Mutating a minibinder against an Amycolatopsis protein

The target is a lipoyl-binding domain-containing protein from Amycolatopsis.

Target sequence: MESGIRVSVESAEPALAGTVVCVVRCLGGPVSVGDVFELATLEHDADAPIDLRVTSIQRYDHAVDSLEPPHTAKLELKGQGMSLLARARELRGSAGAGHAGFCRWSGS

Starting binder: SIDLDEARRYLLNYYVDGDREGFIRFLRRNGISERGQRMFIDMNRYFRDDFEELWEEVKEFLRIAQ

Predicted starting complex, target first:
């Protein structure tokens, strides 16, 4: 609850393989590959439910496993709500949510 | 290796005065490729309100891109 993930969205564009690539700034983290964003705050402060998993994190063309505040990265995201990303200001979620169904002991 | 005091000075000129070209020329002079220059622009199109947060990000960029 207090250890959620939170990023601001600087830009978003469609990518190959049905994903969206976002340039984000990390506001609350760390954000890790496999994490899931569950809420998007849109340009008029309206919240929308989403289900977008981080499939990769790249910093200046280097793949990294995690992103910490206040750093910037390109996140590759896949799932429900990709079409909202053009209007999104922030994305929020819980750390490690995307790993819960597979990695049993993580306490998800 | 890139002189971080000099880099900070050129970045501040960009942040305060909008001198992007001065900062890009500094990057080029210090061996950052055209691709690295474009990645910087793409990843930092809008500045945060806090210069120190920008500086922390730029230090990581310089470490990665050289």
């Amino acid at each position: 609850m207090e250890s959620g993930i939170r990023v601001s969205v600087e830009s978003a564009e469609p990518a190959l393989a049905g994903t969206v690539v976002c340039v984000v700034r990390c506001l609350g983290g760390p954000v890790s590959v496999g994490d899931v964003f569950e809420l998007a705050t849109l340009e008029h402060d309206a919240d929308a439910p989403i289900d977008l998993r981080v499939t990769s994190i790249q910093r200046y063309d280097h793949a990294v496993d995690s992103l910490e505040p206040p750093h910037t990265a390109k996140l590759e995201l896949k799932g429900q709500g990709m079409s909202l990303l053009a209007r999104a200001r922030e994305l929020r979620g819980s750390a490690g949510a995307g790993h819960a169904g597979f990695c049993r002991w993580s306490g998800s | 290796s890139i002189d971080l005091d000099e880099a900070r000075r050129y970045l501040l000129n960009y942040y305060v005065d909008g001198d992007r070209e001065g900062f890009i020329r500094f990057l080029r002079r210090n061996g950052i490729s055209e691709r690295g220059q474009r990645m910087f622009i793409d990843m930092n199109r809008y500045f945060r309100d806090d210069f120190e947060e920008l500086w922390e990000e730029v230090k990581e960029f310089l470490r990665i891109a050289q």

All structures and binding outcomes here are a model's predictions, not measurements.

Trial 1 makes Arg35→Ala + Arg48→Tyr in the starting binder, our first template. Per the model, the pair probably impairs recognition of the target. It removes positive charges from helix 3 and the following loop, but neither design has a reliable placement on the target, so contacts cannot explain the loss. The template changes only when a variant beats it, so both arginines stay.

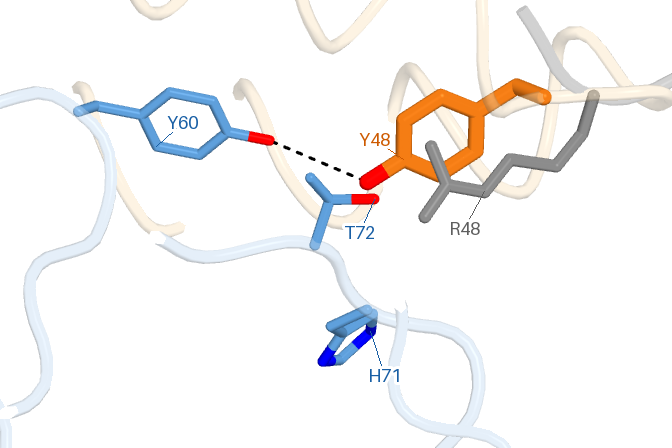
Arg48→Tyr, with the old binder laid onto the new pose, showing the old side chain in gray, the new in orange, and target Tyr60, His71 and Thr72 in blue. Only one of the repeated predictions is pictured each time, with dashes for its possible hydrogen bonds; some don't hold up in repeat predictions, and the text doesn't count them.

In trial 2, Glu57→Val makes predicted binding weaker and is dropped. Valine removes a charge from helix 4 and generally suits helices less well than glutamate, though the complex remains too uncertain to show a cause.

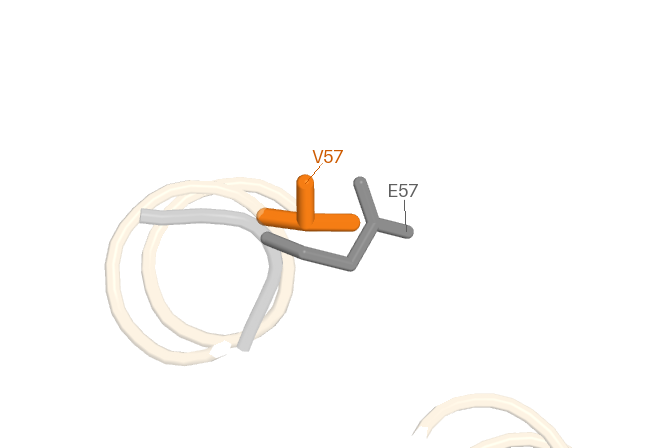
Glu57→Val, with the old binder laid onto the new pose and no target residue nearby.

If Tyr46→Gly, trial 3, is tested, it is expected to come out ahead of the template. The binder now takes a credible position, with Gly46, in the loop after helix 3, grazing target Glu10. So light a contact hardly explains the gain; shedding the bulky ring or freeing the backbone may let the loop settle. Gly46 is carried forward.

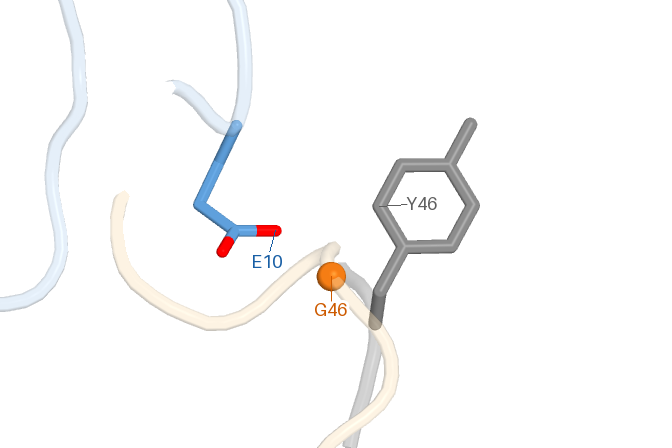
Tyr46→Gly beside target Glu10.

In trial 4, Gly36→Leu, when placed in the template, favorably shifts modelled binding. Glycine has no lasting contact from this spot in helix 3, whereas leucine rests against target Tyr60. Binder Phe40 now meets the same ring, and binder Asn44 gains a hydrogen bond to target Thr72. Leucine plausibly both covers the aromatic surface and steadies the helix. It joins the template.

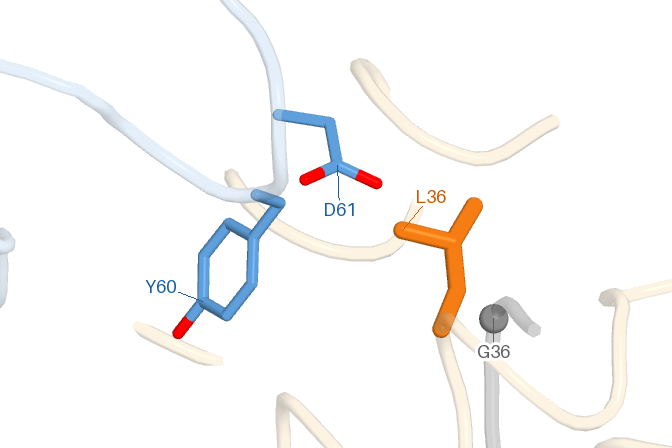
Gly36→Leu with target Tyr60 and Asp61.

Trial 5 is Phe61→Leu, which, per the model, probably impairs recognition severely. Binder Phe61 lies against target Tyr60 from helix 4, and with leucine the binder can no longer be placed reliably. Hydrophobicity alone seems insufficient without the ring's size and flat shape. Phe61 stays.

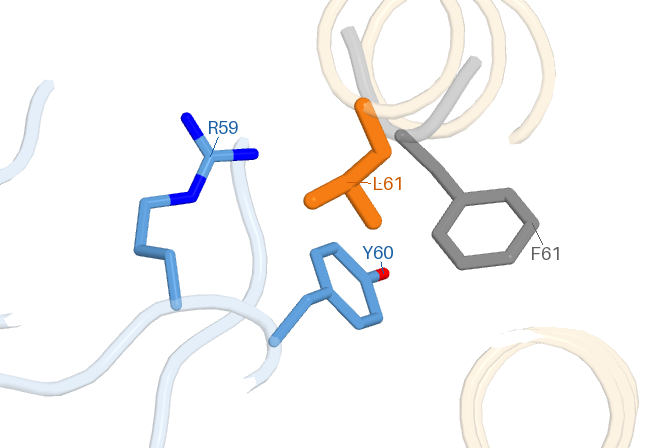
Phe61→Leu laid onto the template's pose, with target Arg59 and Tyr60.

In trial 6, Ala65→Val makes computed binding essentially no different. Alanine, at the end of helix 4, has no regular partner, while valine brushes target Tyr60. Binder Ile64 also reaches target Arg25's fellow arginine, Arg59, and binder Arg48 no longer sits near the like charge of target Arg25. These adjustments bring no net gain, so Ala65 remains.

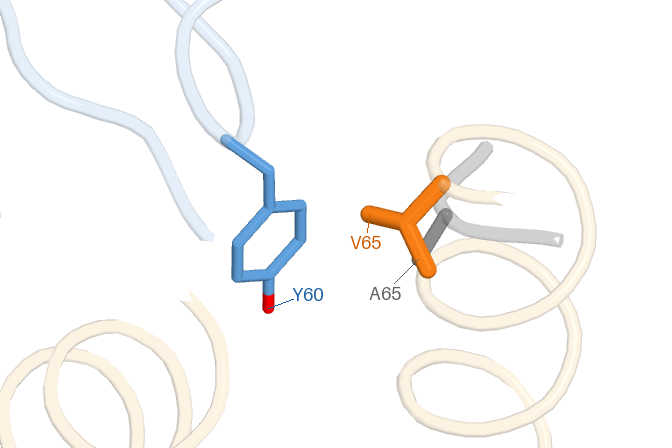
Ala65→Val near target Tyr60.

If Ile2→Val, trial 7, is tested, it is predicted to finish level with the template. Neither side chain engages the target from the binder's N-terminal loop. Binder Arg48 again parts from target Arg25 without evident benefit, and the mutation is not kept.

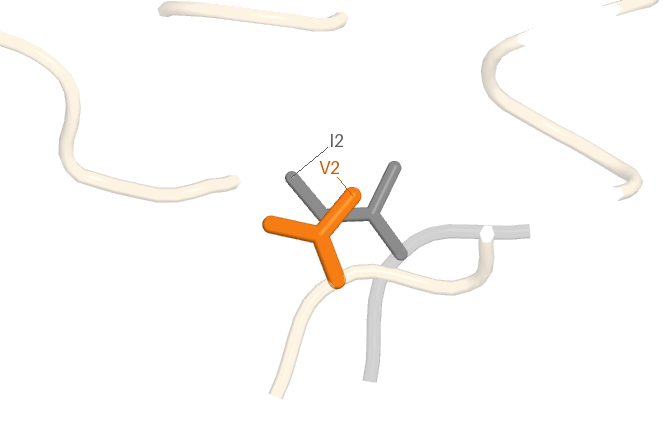
Ile2→Val, with no target residue close enough to draw.

In trial 8, placing Arg35→Trp + Asn44→Asp in the template shifts predicted binding sharply for the worse. From helix 3, Arg35 forms a salt bridge with target Asp61, and Asn44 hydrogen-bonds to target Tyr60 and Thr72. Tryptophan cannot form that bridge, and aspartate replaces a hydrogen-bond donor with a negative charge. Either could be why the variant has no dependable binding geometry, and both are discarded.

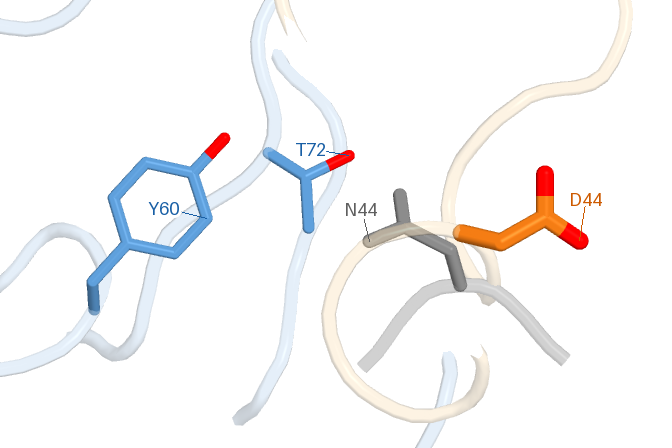
Asn44→Asp with target Tyr60 and Thr72.

Trial 9 combines Met39→Val + Glu53→Met, which the model suggests impairs recognition. In helix 3, Met39 touches target Tyr60 and Asp61, while the shorter valine reaches only the tyrosine. In helix 4, Met53 lies against target Arg25 and Pro70 but lacks glutamate's salt bridge to that arginine. Binder Phe47 and Glu57 gain contacts, yet binder Met43 loses target Val23 and binder Ile64 loses target His62. The cost cannot be assigned to either mutation, and neither is kept.

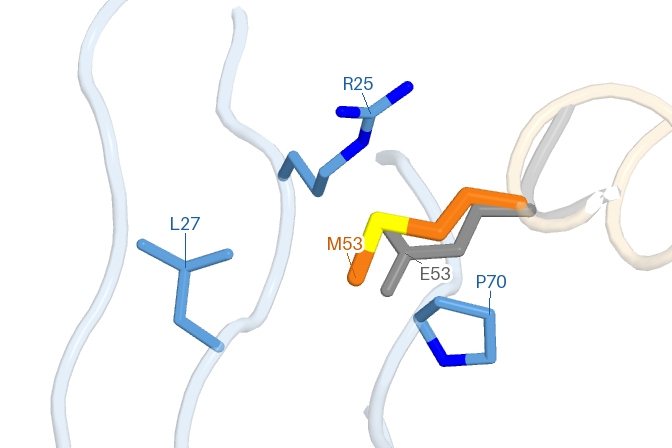
Glu53→Met with target Arg25, Leu27 and Pro70.

In trial 10, Glu56→Asn makes modelled binding weaker. Both side chains only skim target Pro70 and His71, so the contacts offer little explanation. Asparagine's lower helix propensity may unsettle helix 4. The template retains Glu56.

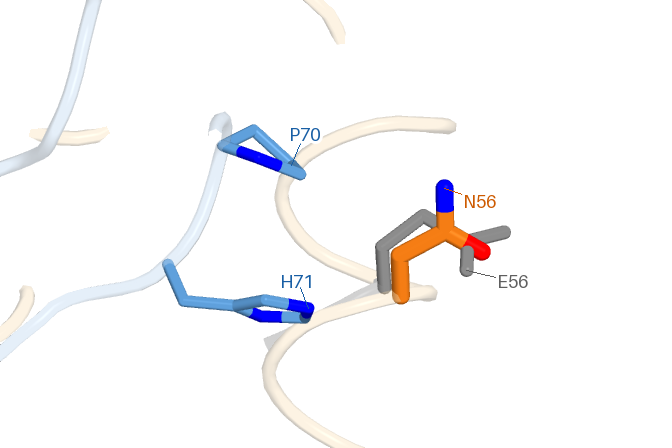
Glu56→Asn beside target Pro70 and His71.

If Glu53→Thr + Glu60→Ser, trial 11, is tested, it is expected to outperform the template. Binder Glu53 has a salt bridge to target Arg25 and touches target Pro70; threonine nestles against both. Binder Glu60 pairs with target Arg59 and leans on target His71; serine instead hydrogen-bonds to that arginine. Meanwhile binder Asp49 meets target Arg25, binder Arg48 leaves it, and binder Ile64 reaches target Arg59. Shorter polar side chains may let helix 4 fit well enough to outweigh the lost salt bridges. Both mutations enter the template, their separate contributions unknown.

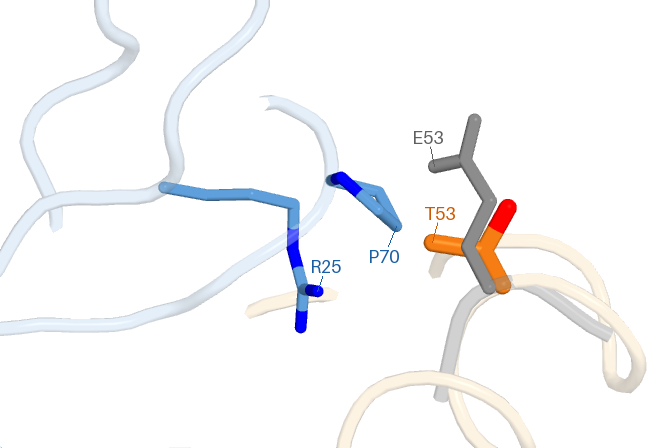
Glu53→Thr with target Arg25 and Pro70.

In trial 12, Leu12→Tyr, placed in the new template, leaves computed binding about where it was. Neither residue holds a target contact from helix 1, which fits the neutral result. Leu12 stays.

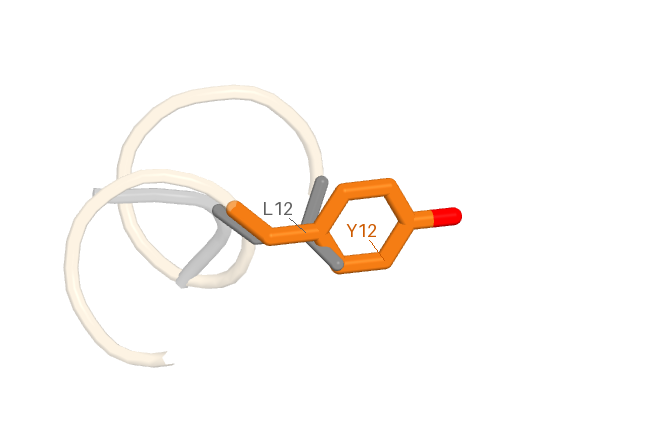
Leu12→Tyr, with no target residue in range.

Trial 13 returns to Ala65→Val, which, per the model, now probably impairs recognition greatly. Alanine still has no stable target contact, yet with valine the binder's placement becomes uncertain, and the mutation is rejected. It was neutral before binder positions 53 and 60 changed, so perhaps the adjusted helix 4 has less room for a branched side chain. A result on one template need not transfer to the next.

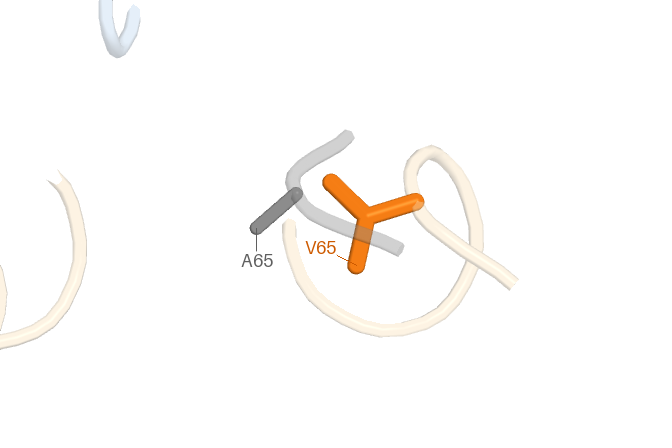
Ala65→Val laid onto the template's pose, with no target residue nearby.

In trial 14, Leu62→Ile makes predicted binding much weaker. Neither residue consistently touches the target, but the binder shifts and its Met43 loses target Val23. Moving the side-chain branch closer to the backbone may disturb how helix 4 fits within the binder. Leu62 is retained.

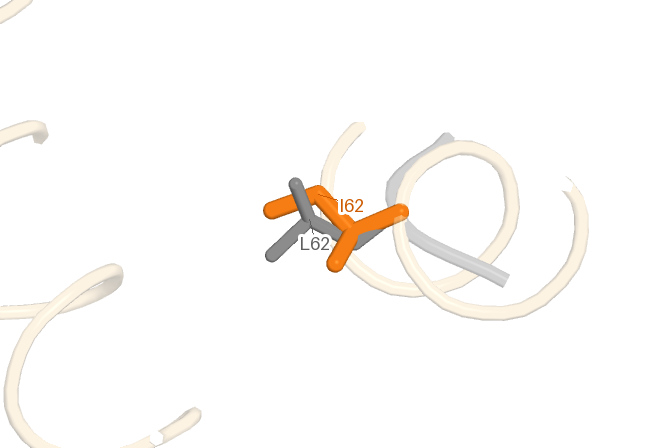
Leu62→Ile, with the old binder laid onto the new pose and no target residue in range.

If Phe61→Val, trial 15, is tested, it is expected to fall far behind the template. As with leucine, replacing the ring that meets target Tyr60 leaves no trustworthy complex. This strengthens the inference that smaller aliphatic side chains cannot fill the space, and Phe61 stays.

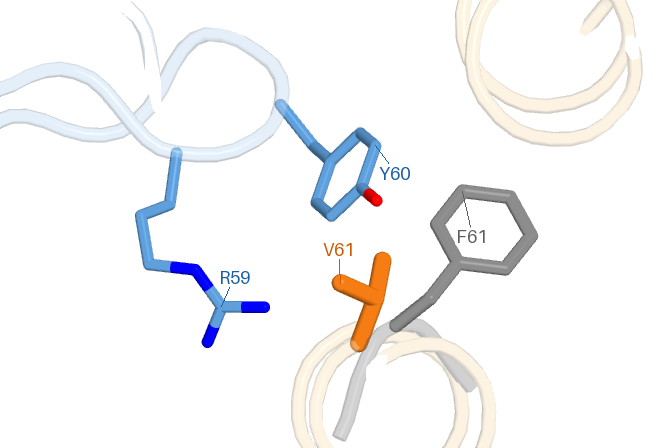
Phe61→Val laid onto the template's pose, with target Arg59 and Tyr60.

In trial 16, adding Arg9→Glu + Ala65→Val to the template gives a large unfavorable shift in modelled binding. Neither original residue keeps contact with the target, and the variant cannot be positioned with confidence. Val65 alone already does this, so the effect of reversing the charge in helix 1 is unknown. Both are dropped.

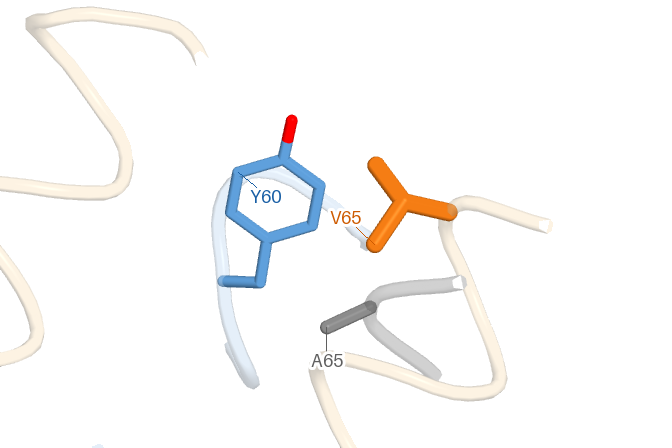
Ala65→Val with target Tyr60.

Trial 17 makes Phe40→Leu + Phe47→Trp, which the model suggests badly impairs recognition. Binder Phe40 meets target Tyr60 from helix 3, while the loop residue Phe47 sits among target Glu10, Val24, Arg25 and Thr72. The variant has no well-defined placement and is set aside. Leucine may underfill one site, or tryptophan may crowd the other.

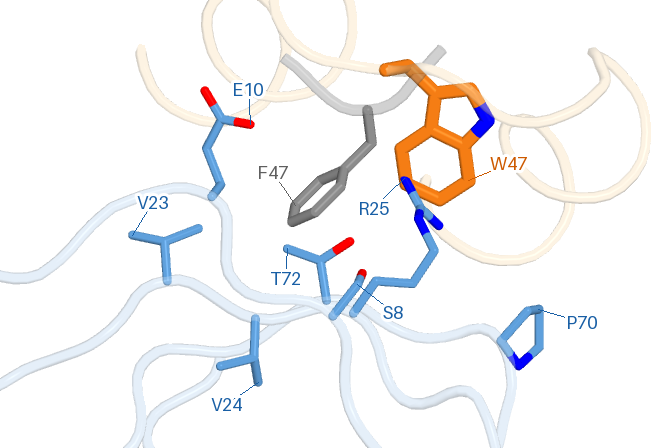
Phe47→Trp laid onto the template's pose, among target residues including Glu10, Val24, Arg25 and Thr72.

In trial 18, Arg35→His makes little difference to predicted binding. A hydrogen bond replaces the salt bridge to target Asp61, suggesting that a polar partner can suffice here. With nothing gained, Arg35 stays.

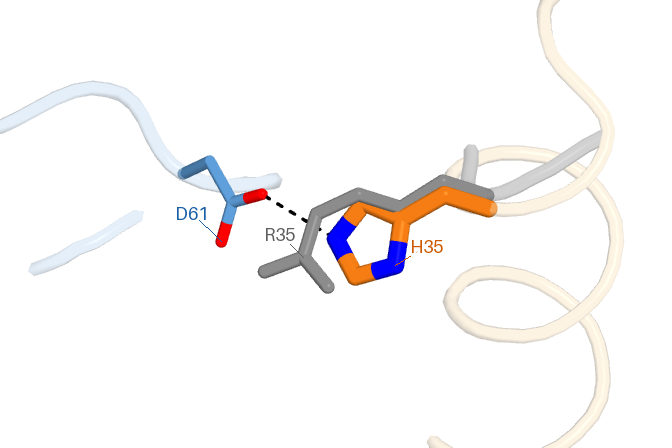
Arg35→His beside target Asp61.

The best design carries Gly36→Leu + Tyr46→Gly + Glu53→Thr + Glu60→Ser. Its interface is confidently modelled, and it is predicted to bind far better than the start.

Final binder: SIDLDEARRYLLNYYVDGDREGFIRFLRRNGISERLQRMFIDMNRGFRDDFETLWEEVKSFLRIAQ

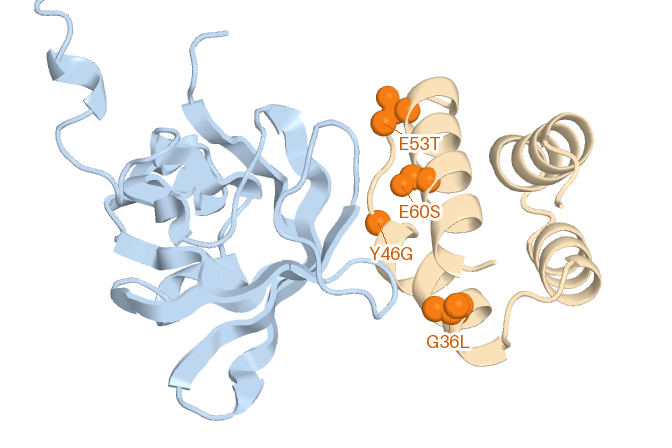
The whole final complex, with the target pale blue, the binder pale orange, and side chains that differ from the start as orange spheres.

The predictions favor a binder that surrounds target Tyr60 with hydrophobic side chains from helices 3 and 4: Leu36, Met39, Phe40, Met43, Phe61 and Ile64. Binder Met43 also covers target Val23 and Thr72 through Lys74, while binder Phe47 lies on the target's strands, with glycine preferred to tyrosine just before it.

Polar partners complete the favored interface. Binder Asn44 hydrogen-bonds to target Tyr60 and Thr72, and binder Glu57 pairs with target Arg59 while hydrogen-bonding to target Tyr60, His71 and the Thr72 backbone. Binder Asp49 forms a salt bridge with target Arg25, and arginine or histidine at binder position 35 serves target Asp61. At binder positions 53 and 60, threonine and serine together are preferred to glutamates.

The predictions argue against shrinking binder Phe61 to leucine or valine, replacing Glu56 with asparagine or Glu57 with valine, and making the paired changes tried at 35 and 44, 39 and 53, or 40 and 47. They also disfavor β-branched residues at binder positions 62 and 65 in this design, even though the existing side chains make no steady contact with the target.